# Reading the interface between a minibinder and a clan AA aspartic protease

Our starting design is a 68-residue minibinder that lays two helices against its target, a clan AA aspartic protease from Thermoprotei.

Target sequence: MGHVRVKAKVCDAQGARCIEAECLVDTGATLSVIPRSLARELGVEVVDRDRVETGAGVVEVDRGVALIEVEGRKTVSNVWISDVTDKVLIGAVTLELAGLKLDPRTGRLEPAQLLLHRLA

Starting binder sequence: SDEEALRLFQEIYRQAKRAYDRARRQIGGRGPSRQERRELRAMEDLLGLLEDFTERARRRARRARAAQ

Backbone model:
Amino acid sequence: MGHVRVKAKVCDAQGARCIEAECLVDTGATLSVIPRSLARELGVEVVDRDRVETGAGVVEVDRGVALIEVEGRKTVSNVWISDVTDKVLIGAVTLELAGLKLDPRTGRLEPAQLLLHRLA
Amino acid sequence: SDEEALRLFQEIYRQAKRAYDRARRQIGGRGPSRQERRELRAMEDLLGLLEDFTERARRRARRARAAQ
Repeated sequence: MGHVRVKAKVCDAQGARCIEAECLVDTGATLSVIPRSLARELGVEVVDRDRVETGAGVVEVDRGVALIEVEGRKTVSNVWISDVTDKVLIGAVTLELAGLKLDPRTGRLEPAQLLLHRLA
Repeated sequence: SDEEALRLFQEIYRQAKRAYDRARRQIGGRGPSRQERRELRAMEDLLGLLEDFTERARRRARRARAAQ
């Protein structure tokens, strides 16, 4: 329930249309999720469909590509387009592309290199 | 410009490739978990899409030069 919240800039793949939004970090989601209305507003096009396993079974979800800047780290990543939530979810692949990890001790996003340093 | 778009997608491709290689190194020989397999496949798909975007940008740049 207690998702980590972060401010991020979300854009179409070329960065032509952008908004800043409060997003939820959900490392259990493989891809970030963008609400359908926001994807239309930004011009994020559907490039494919995915079958996604959920607790309730397999669902089909549209997939696109978006530019996302989080914690000053700009990346282009696959996203799911779905109204499962009315907020943007930042998923595991987007964080990996940005070089960020959720620090389980603090509940904050940290550069992946800092976490490796602390574990060594 | 078309050349600027090309450079952007090339840089983004390199960023994505570095992230992918890092993730694979962290897994090493132990074999990926189910979640890790999904993440690797998603990054592989992204690299393919970025190649497509880059090629489209390259073709547009060539056409612009030919029209001079």

On the binder's first helix, Phe9 rests against target Gln14, Ile12 against target Val76, and Ala19 against target Glu96 and Leu97. Binder Gln15 hydrogen-bonds to the backbone of target Lys74, and binder Arg22 forms a salt bridge with target Glu96.

On the second helix, Glu39 and Met43 lie against the target's helical stretch from Ala92 to Leu97. Binder Ala42, Leu46 and Leu50 follow the target strand from Val76 to Asn78, while binder Phe53 meets target Ala13 and Val65.

Every structure and outcome here is computed rather than measured. Each round mutates the current lead, the best binder so far, and is judged against it.

## Round 1

Is phenylalanine 9 to tyrosine a neutral change as far as predicted binding goes?

Result: Yes, neutral. On the first helix, phenylalanine leans against target Gln14. Tyrosine adds a hydroxyl and hydrogen-bonds to that glutamine and to the backbone of target Ala13. These bonds may do little more than replace bonds to water. The starting design remains the current lead.

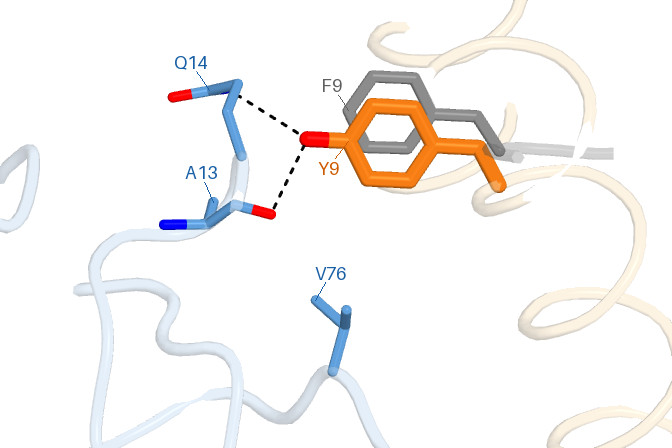
Phenylalanine 9 to tyrosine, with the old side chain gray, the new one orange, and target Ala13, Gln14 and Val76 blue. Dashes in these pictures mark polar contacts in a single prediction; the text counts only contacts that most of the models share.

## Round 2

Evaluate phenylalanine 9 to tryptophan, glutamate 39 to lysine and leucine 50 to glutamine together: better binder, worse binder, or equivalent?

Result: A far worse binder, by prediction. Tryptophan trades target Gln14 for Ala13 and Val76. Lysine leaves target Ala92 and Val93 for a salt bridge with Glu96, and glutamine replaces packing against target Val76 with a bond to its backbone. Binder Ala42 also loses its backbone hydrogen bond to target Asn78. Lost packing may outweigh the new polar contacts, but we cannot blame any single mutation. None is kept.

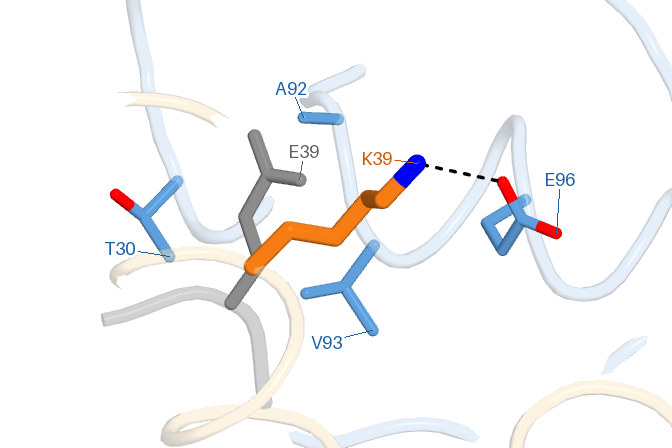
Glutamate 39 to lysine, with target Thr30, Ala92, Val93 and Glu96.

## Round 3

Good or bad for binding: isoleucine 12 to glutamate, glutamine 15 to glutamate and leucine 46 to glutamine?

Result: Neither good nor bad, as modelled. Binder Glu12 and Gln46 preserve much of the old packing, and both hydrogen-bond to the backbone of target Val76, with Gln46 also bonding to target Asn78. Meanwhile, position 15 loses its bond to target Lys74, and binder Ala42 its bond to target Asn78. Gains and losses may cancel, and the current lead stands.

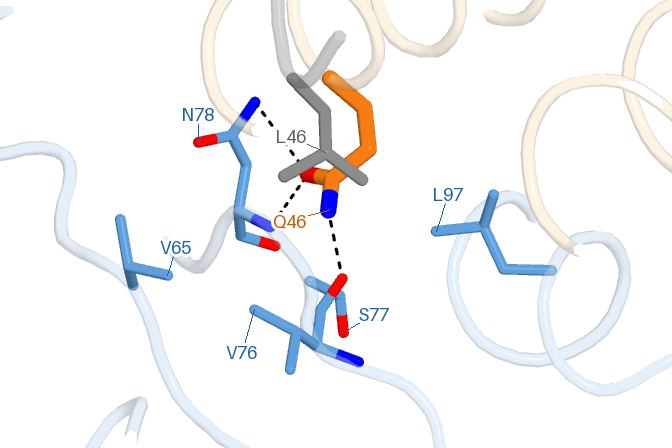
Leucine 46 to glutamine, with target Val76, Ser77, Asn78 and Leu97.

## Round 4

Statement: glutamine 35 to arginine would impair recognition of the target. True?

Result: Not true; recognition is predicted to improve. Near the start of the second helix, glutamine only grazes target Thr27, Gly28, Thr30 and Ala92. Arginine hydrogen-bonds to the backbone of Thr27, plausibly helped by its longer reach. Arg35 joins the current lead.

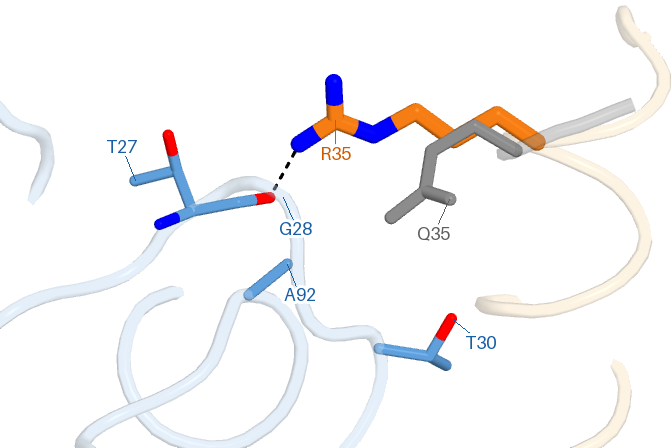
Glutamine 35 to arginine, with target Thr27, Gly28, Thr30 and Ala92.

## Round 5

Is aspartate 45 to alanine a neutral change for binding?

Result: No, it is predicted to be highly detrimental. This second-helix aspartate only brushes target Arg63 and Asn78, yet with alanine the binder cannot be placed on the target with confidence. Attraction to the positive Arg63 might matter, but such faint contacts do not explain the size of the loss. Asp45 stays.

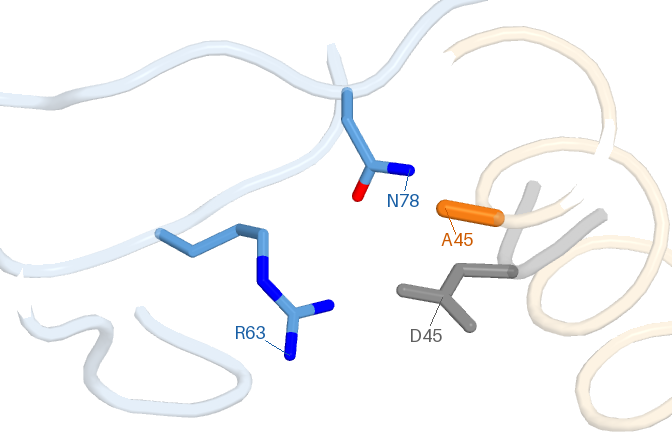
Aspartate 45 to alanine, with target Arg63 and Asn78.

## Round 6

Evaluate leucine 46 to asparagine: better binder, worse binder, or equivalent?

Result: A better binder, as computed. In the middle of the second helix, leucine nestles against target Val76, Ser77 and Leu97. Asparagine keeps the Ser77 contact and hydrogen-bonds to the backbone of Val76, so a short amide may suit this strand edge in this setting. Nearby, binder Ala42 gives up its bond to target Asn78 and settles against target Val93. We carry Asn46 forward alongside Arg35.

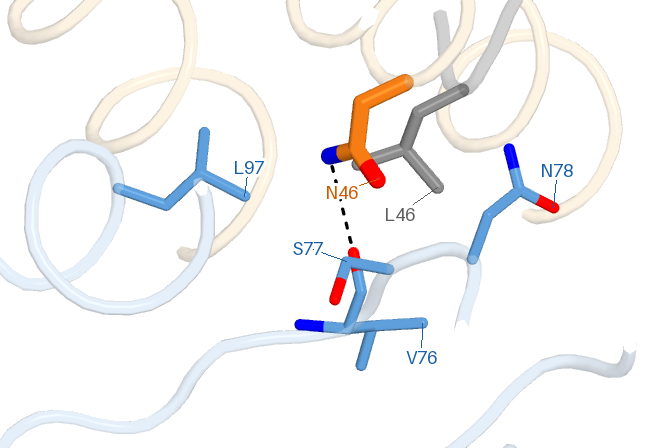
Leucine 46 to asparagine, with target Val76, Ser77, Asn78 and Leu97.

## Round 7

Good or bad for binding: glutamine 15 to glutamate on its own?

Result: Neither, according to the prediction. Glutamine hydrogen-bonds to the backbone of target Lys74 and Leu97. Glutamate lacks the amide's donor group and merely skims Leu97. Binder Ile12 gains packing against target Lys74 and Thr75, which may compensate. The current lead keeps Gln15.

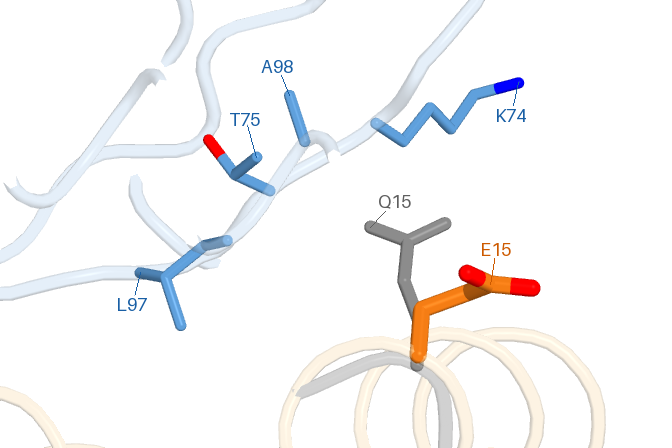
Glutamine 15 to glutamate, with target Lys74, Thr75, Leu97 and Ala98.

## Round 8

Statement: arginine 38 to valine would impair recognition of the target. True?

Result: Not true; predicted recognition stays steady. Either side chain makes only glancing contact with target Thr30, suggesting that this second-helix position contributes little directly. A salt bridge appears between binder Arg34 and target Glu53 without improving the outcome, and we leave valine behind.

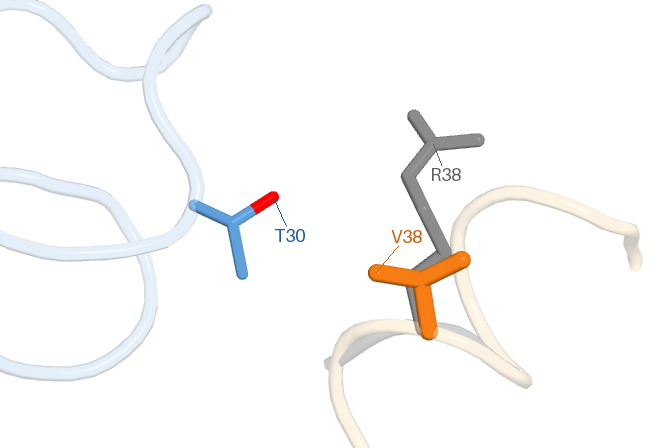
Arginine 38 to valine, with target Thr30.

## Round 9

Are phenylalanine 9 to valine, arginine 22 to lysine and methionine 43 to serine, taken together, neutral for binding?

Result: No, they are predicted to be strongly detrimental. Valine loses the ring's contacts with target Gln14 and Val76, while lysine, like the arginine before it, hardly reaches the target. Serine hydrogen-bonds to target Glu96, where methionine packs, and touches target Leu97. Binder Glu39 also comes away from target Val93. Shrinking several side chains at once may leave the interface underfilled, though their effects cannot be separated. The set is dropped.

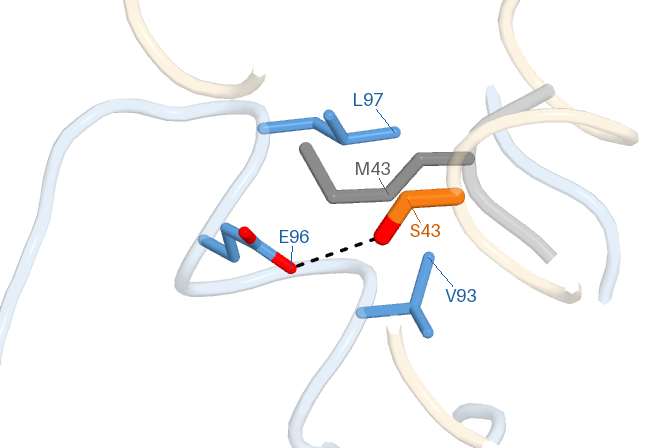
Methionine 43 to serine, with target Val93, Glu96 and Leu97.

## Round 10

Evaluate alanine 42 to methionine: better binder, worse binder, or equivalent?

Result: A much worse binder, by prediction. Alanine sits against target Val93, and methionine keeps that contact while extending to target Leu31. The added contact does not account for the decline. One possibility is that the second helix lies too close to the target here to house a long side chain comfortably. Ala42 stays.

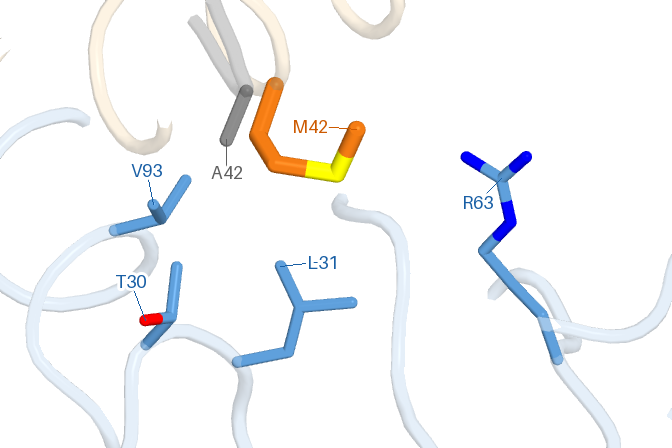
Alanine 42 to methionine, with target Thr30, Leu31, Arg63 and Val93.

## Round 11

Good or bad for binding: arginine 38 to tyrosine?

Result: Bad, as modelled. Arginine's light touch on target Thr30 disappears, and tyrosine finds no lasting partner. Because valine is tolerated here, lost charge alone is an unlikely cause. The bulky ring may be awkward, but the contacts leave the reason open. We keep Arg38.

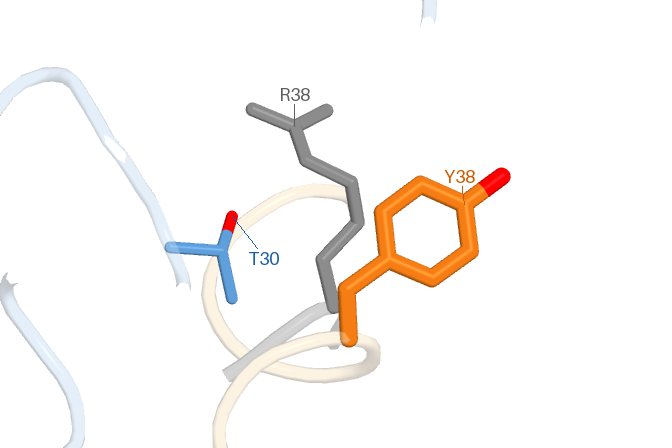
Arginine 38 to tyrosine, with target Thr30.

## Round 12

Statement: asparagine 46 to phenylalanine would impair recognition of the target. True?

Result: True, predicted recognition is severely impaired. The ring contacts target Ser77 and Leu97 but cannot supply asparagine's hydrogen bond to the backbone of target Val76. The binder shifts, and its Gln15 and Arg35 lose their bonds to target Lys74 and Thr27, respectively. The ring is probably too large for this site, and it is not kept.

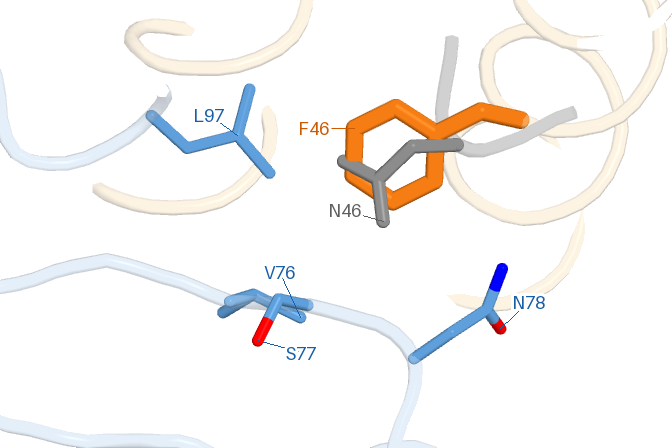
Asparagine 46 to phenylalanine, with target Val76, Ser77, Asn78 and Leu97.

## Round 13

Is isoleucine 12 to proline a neutral change as far as binding goes?

Result: No, it is expected to be detrimental. Both residues touch target Val76, and the scattered contact changes elsewhere offer no clear explanation. Proline lacks the backbone amide hydrogen that a helix relies on, so it may strain the first helix. The current lead is unchanged.

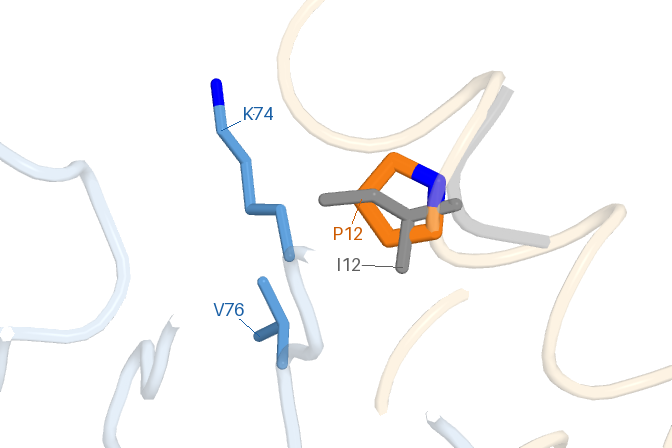
Isoleucine 12 to proline, with target Lys74 and Val76.

## Round 14

Good or bad for binding: phenylalanine 9 to glutamate?

Result: Neither good nor bad in the prediction. The ring's packing against target Gln14 and Val76 is lost, and glutamate holds no contact of its own. Elsewhere, binder Met43 reaches target Val93 and binder Asn46 bonds to the backbone of target Asn78. The ring appears dispensable, but with nothing gained overall, Phe9 stays.

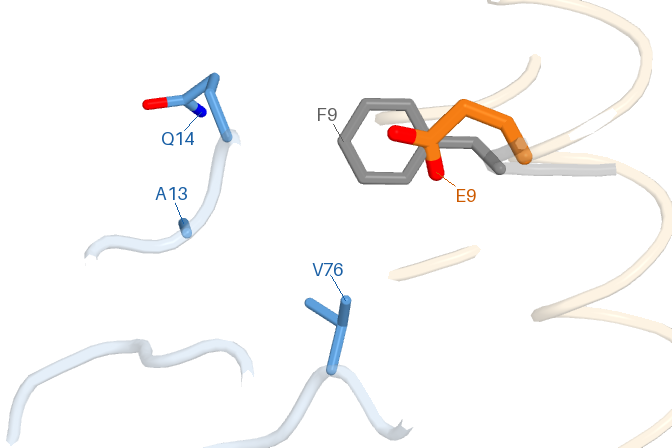
Phenylalanine 9 to glutamate, with target Ala13, Gln14 and Val76.

## Round 15

Statement: isoleucine 12 to alanine, arginine 35 to glutamine and asparagine 46 to leucine would together impair recognition. True?

Result: Not true; predicted recognition improves. Alanine still touches target Val76, and glutamine keeps the bond to the backbone of target Thr27. Leucine gives up asparagine's hydrogen bond and lies against target Ser77, Asn78 and Leu97. Binder Ala5 and Leu8 now reach target Gln14, with Leu8 also meeting target Val76.

All three mutations enter the current lead. Two restore starting residues, so only Ala12 separates this design from the start. Its small size may let the first helix settle closer.

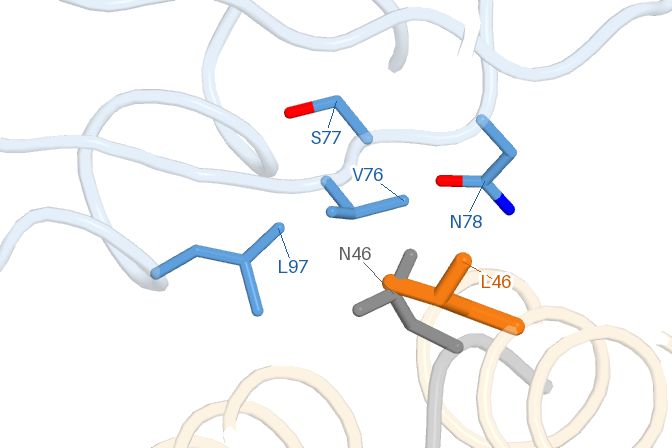
Asparagine 46 to leucine, with target Val76, Ser77, Asn78 and Leu97.

## Round 16

Is arginine 22 to asparagine a neutral change for binding?

Result: Yes, neutral as computed. Late in the first helix, arginine forms a salt bridge with target Glu96 and bonds to its backbone. Asparagine still hydrogen-bonds to that glutamate, suggesting that an uncharged polar partner is enough. The current lead retains Arg22.

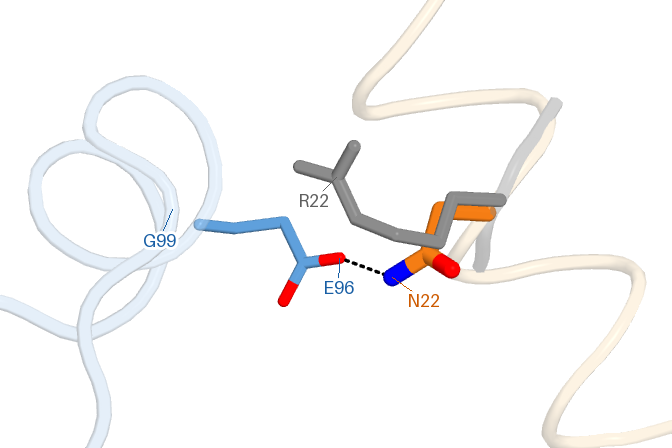
Arginine 22 to asparagine, with target Glu96 and Gly99.

## Round 17

Evaluate leucine 46 to glutamine on its own: better binder, worse binder, or equivalent?

Result: A worse binder, as predicted. Glutamine keeps contact with target Ser77 and Leu97 and bonds to the backbone of target Val76 and Asn78, but binder Ala42 loses its bond to Asn78. That bond also goes in rounds 3 and 6 without a net penalty, so its loss is not a sufficient explanation. The value of an amide here may depend on its length and on neighbours such as binder Ala12. Leu46 stays.

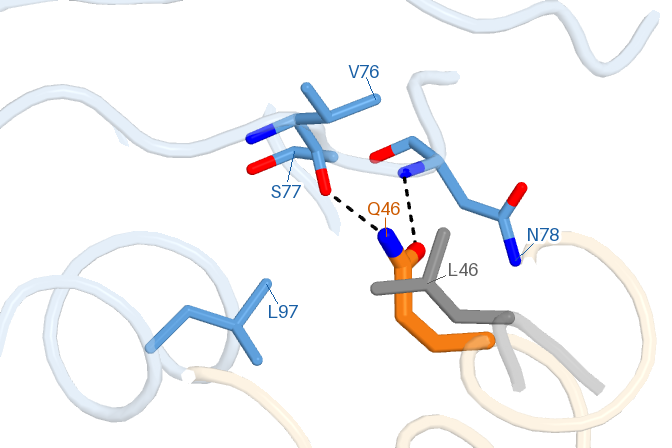
Leucine 46 to glutamine, with target Val76, Ser77, Asn78 and Leu97.

## Round 18

Good or bad for binding: phenylalanine 9 to tyrosine, glutamine 15 to arginine and phenylalanine 53 to leucine?

Result: Very bad for predicted binding. Tyrosine bonds to the backbone of target Ala13 and trades target Gln14 for Val76. Arginine loses glutamine's bonds to target Lys74 and Leu97. Leucine only grazes target Val65, whereas the ring spans target Ala13, Val47 and Val65. Earlier tolerance at positions 9 and 15 makes Leu53 a suspect, but neither it nor Arg15 is tested alone. None is kept.

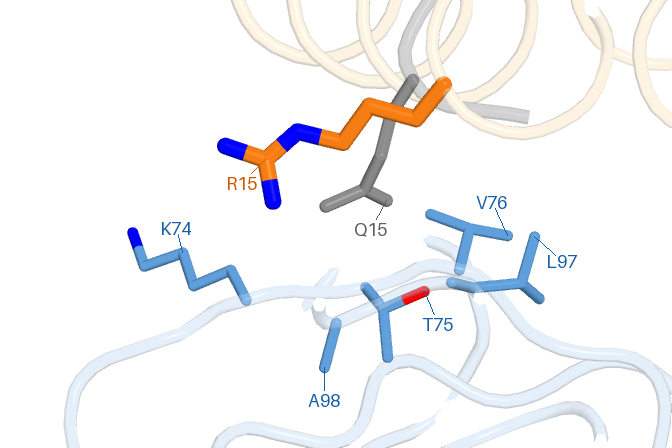
Glutamine 15 to arginine, with target Lys74, Thr75, Val76, Leu97 and Ala98.

## The best design

The best design overall comes from round 15: SDEEALRLFQEAYRQAKRAYDRARRQIGGRGPSRQERRELRAMEDLLGLLEDFTERARRRARRARAAQ

Its modelled interface is confident, and it ranks far above the start, although the only difference is isoleucine 12 to alanine.

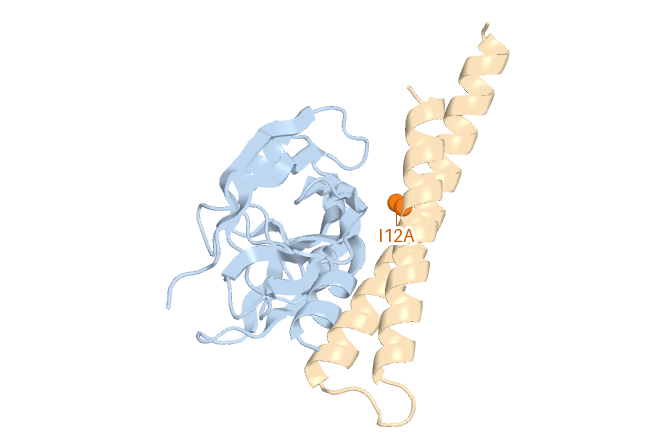
The whole final complex, with the target pale blue, the binder pale orange, and the side chain changed by isoleucine 12 to alanine as orange spheres.

## What this target wants from a binder

The predictions favor a close fit along the target strand from Lys74 to Asn78 and the neighbouring helix bearing Val93, Glu96 and Leu97. On the binder, they favor alanine at positions 12 and 42, and aspartate at 45 despite its sparse contacts. Position 46 suits a medium-sized side chain: leucine in the best design, although asparagine does better alongside Ile12 and Arg35.

Around this centre, arginine or glutamine at binder position 35 can bond to the backbone of target Thr27. Binder Glu39, Met43, Leu50 and Phe53 supply packing that seems worth preserving, though they are only ever changed in combinations. There is more freedom at position 9 (tyrosine or glutamate), 15 (glutamate), 22 (asparagine) and 38 (valine).

The predictions disfavor proline at 12, tyrosine at 38, methionine at 42, alanine at 45 and phenylalanine at 46, as well as glutamine at 46 alongside Ala12. Extra hydrogen bonds or bulk do not reliably improve predicted binding, which seems to depend more on how comfortably the two helices sit against the target.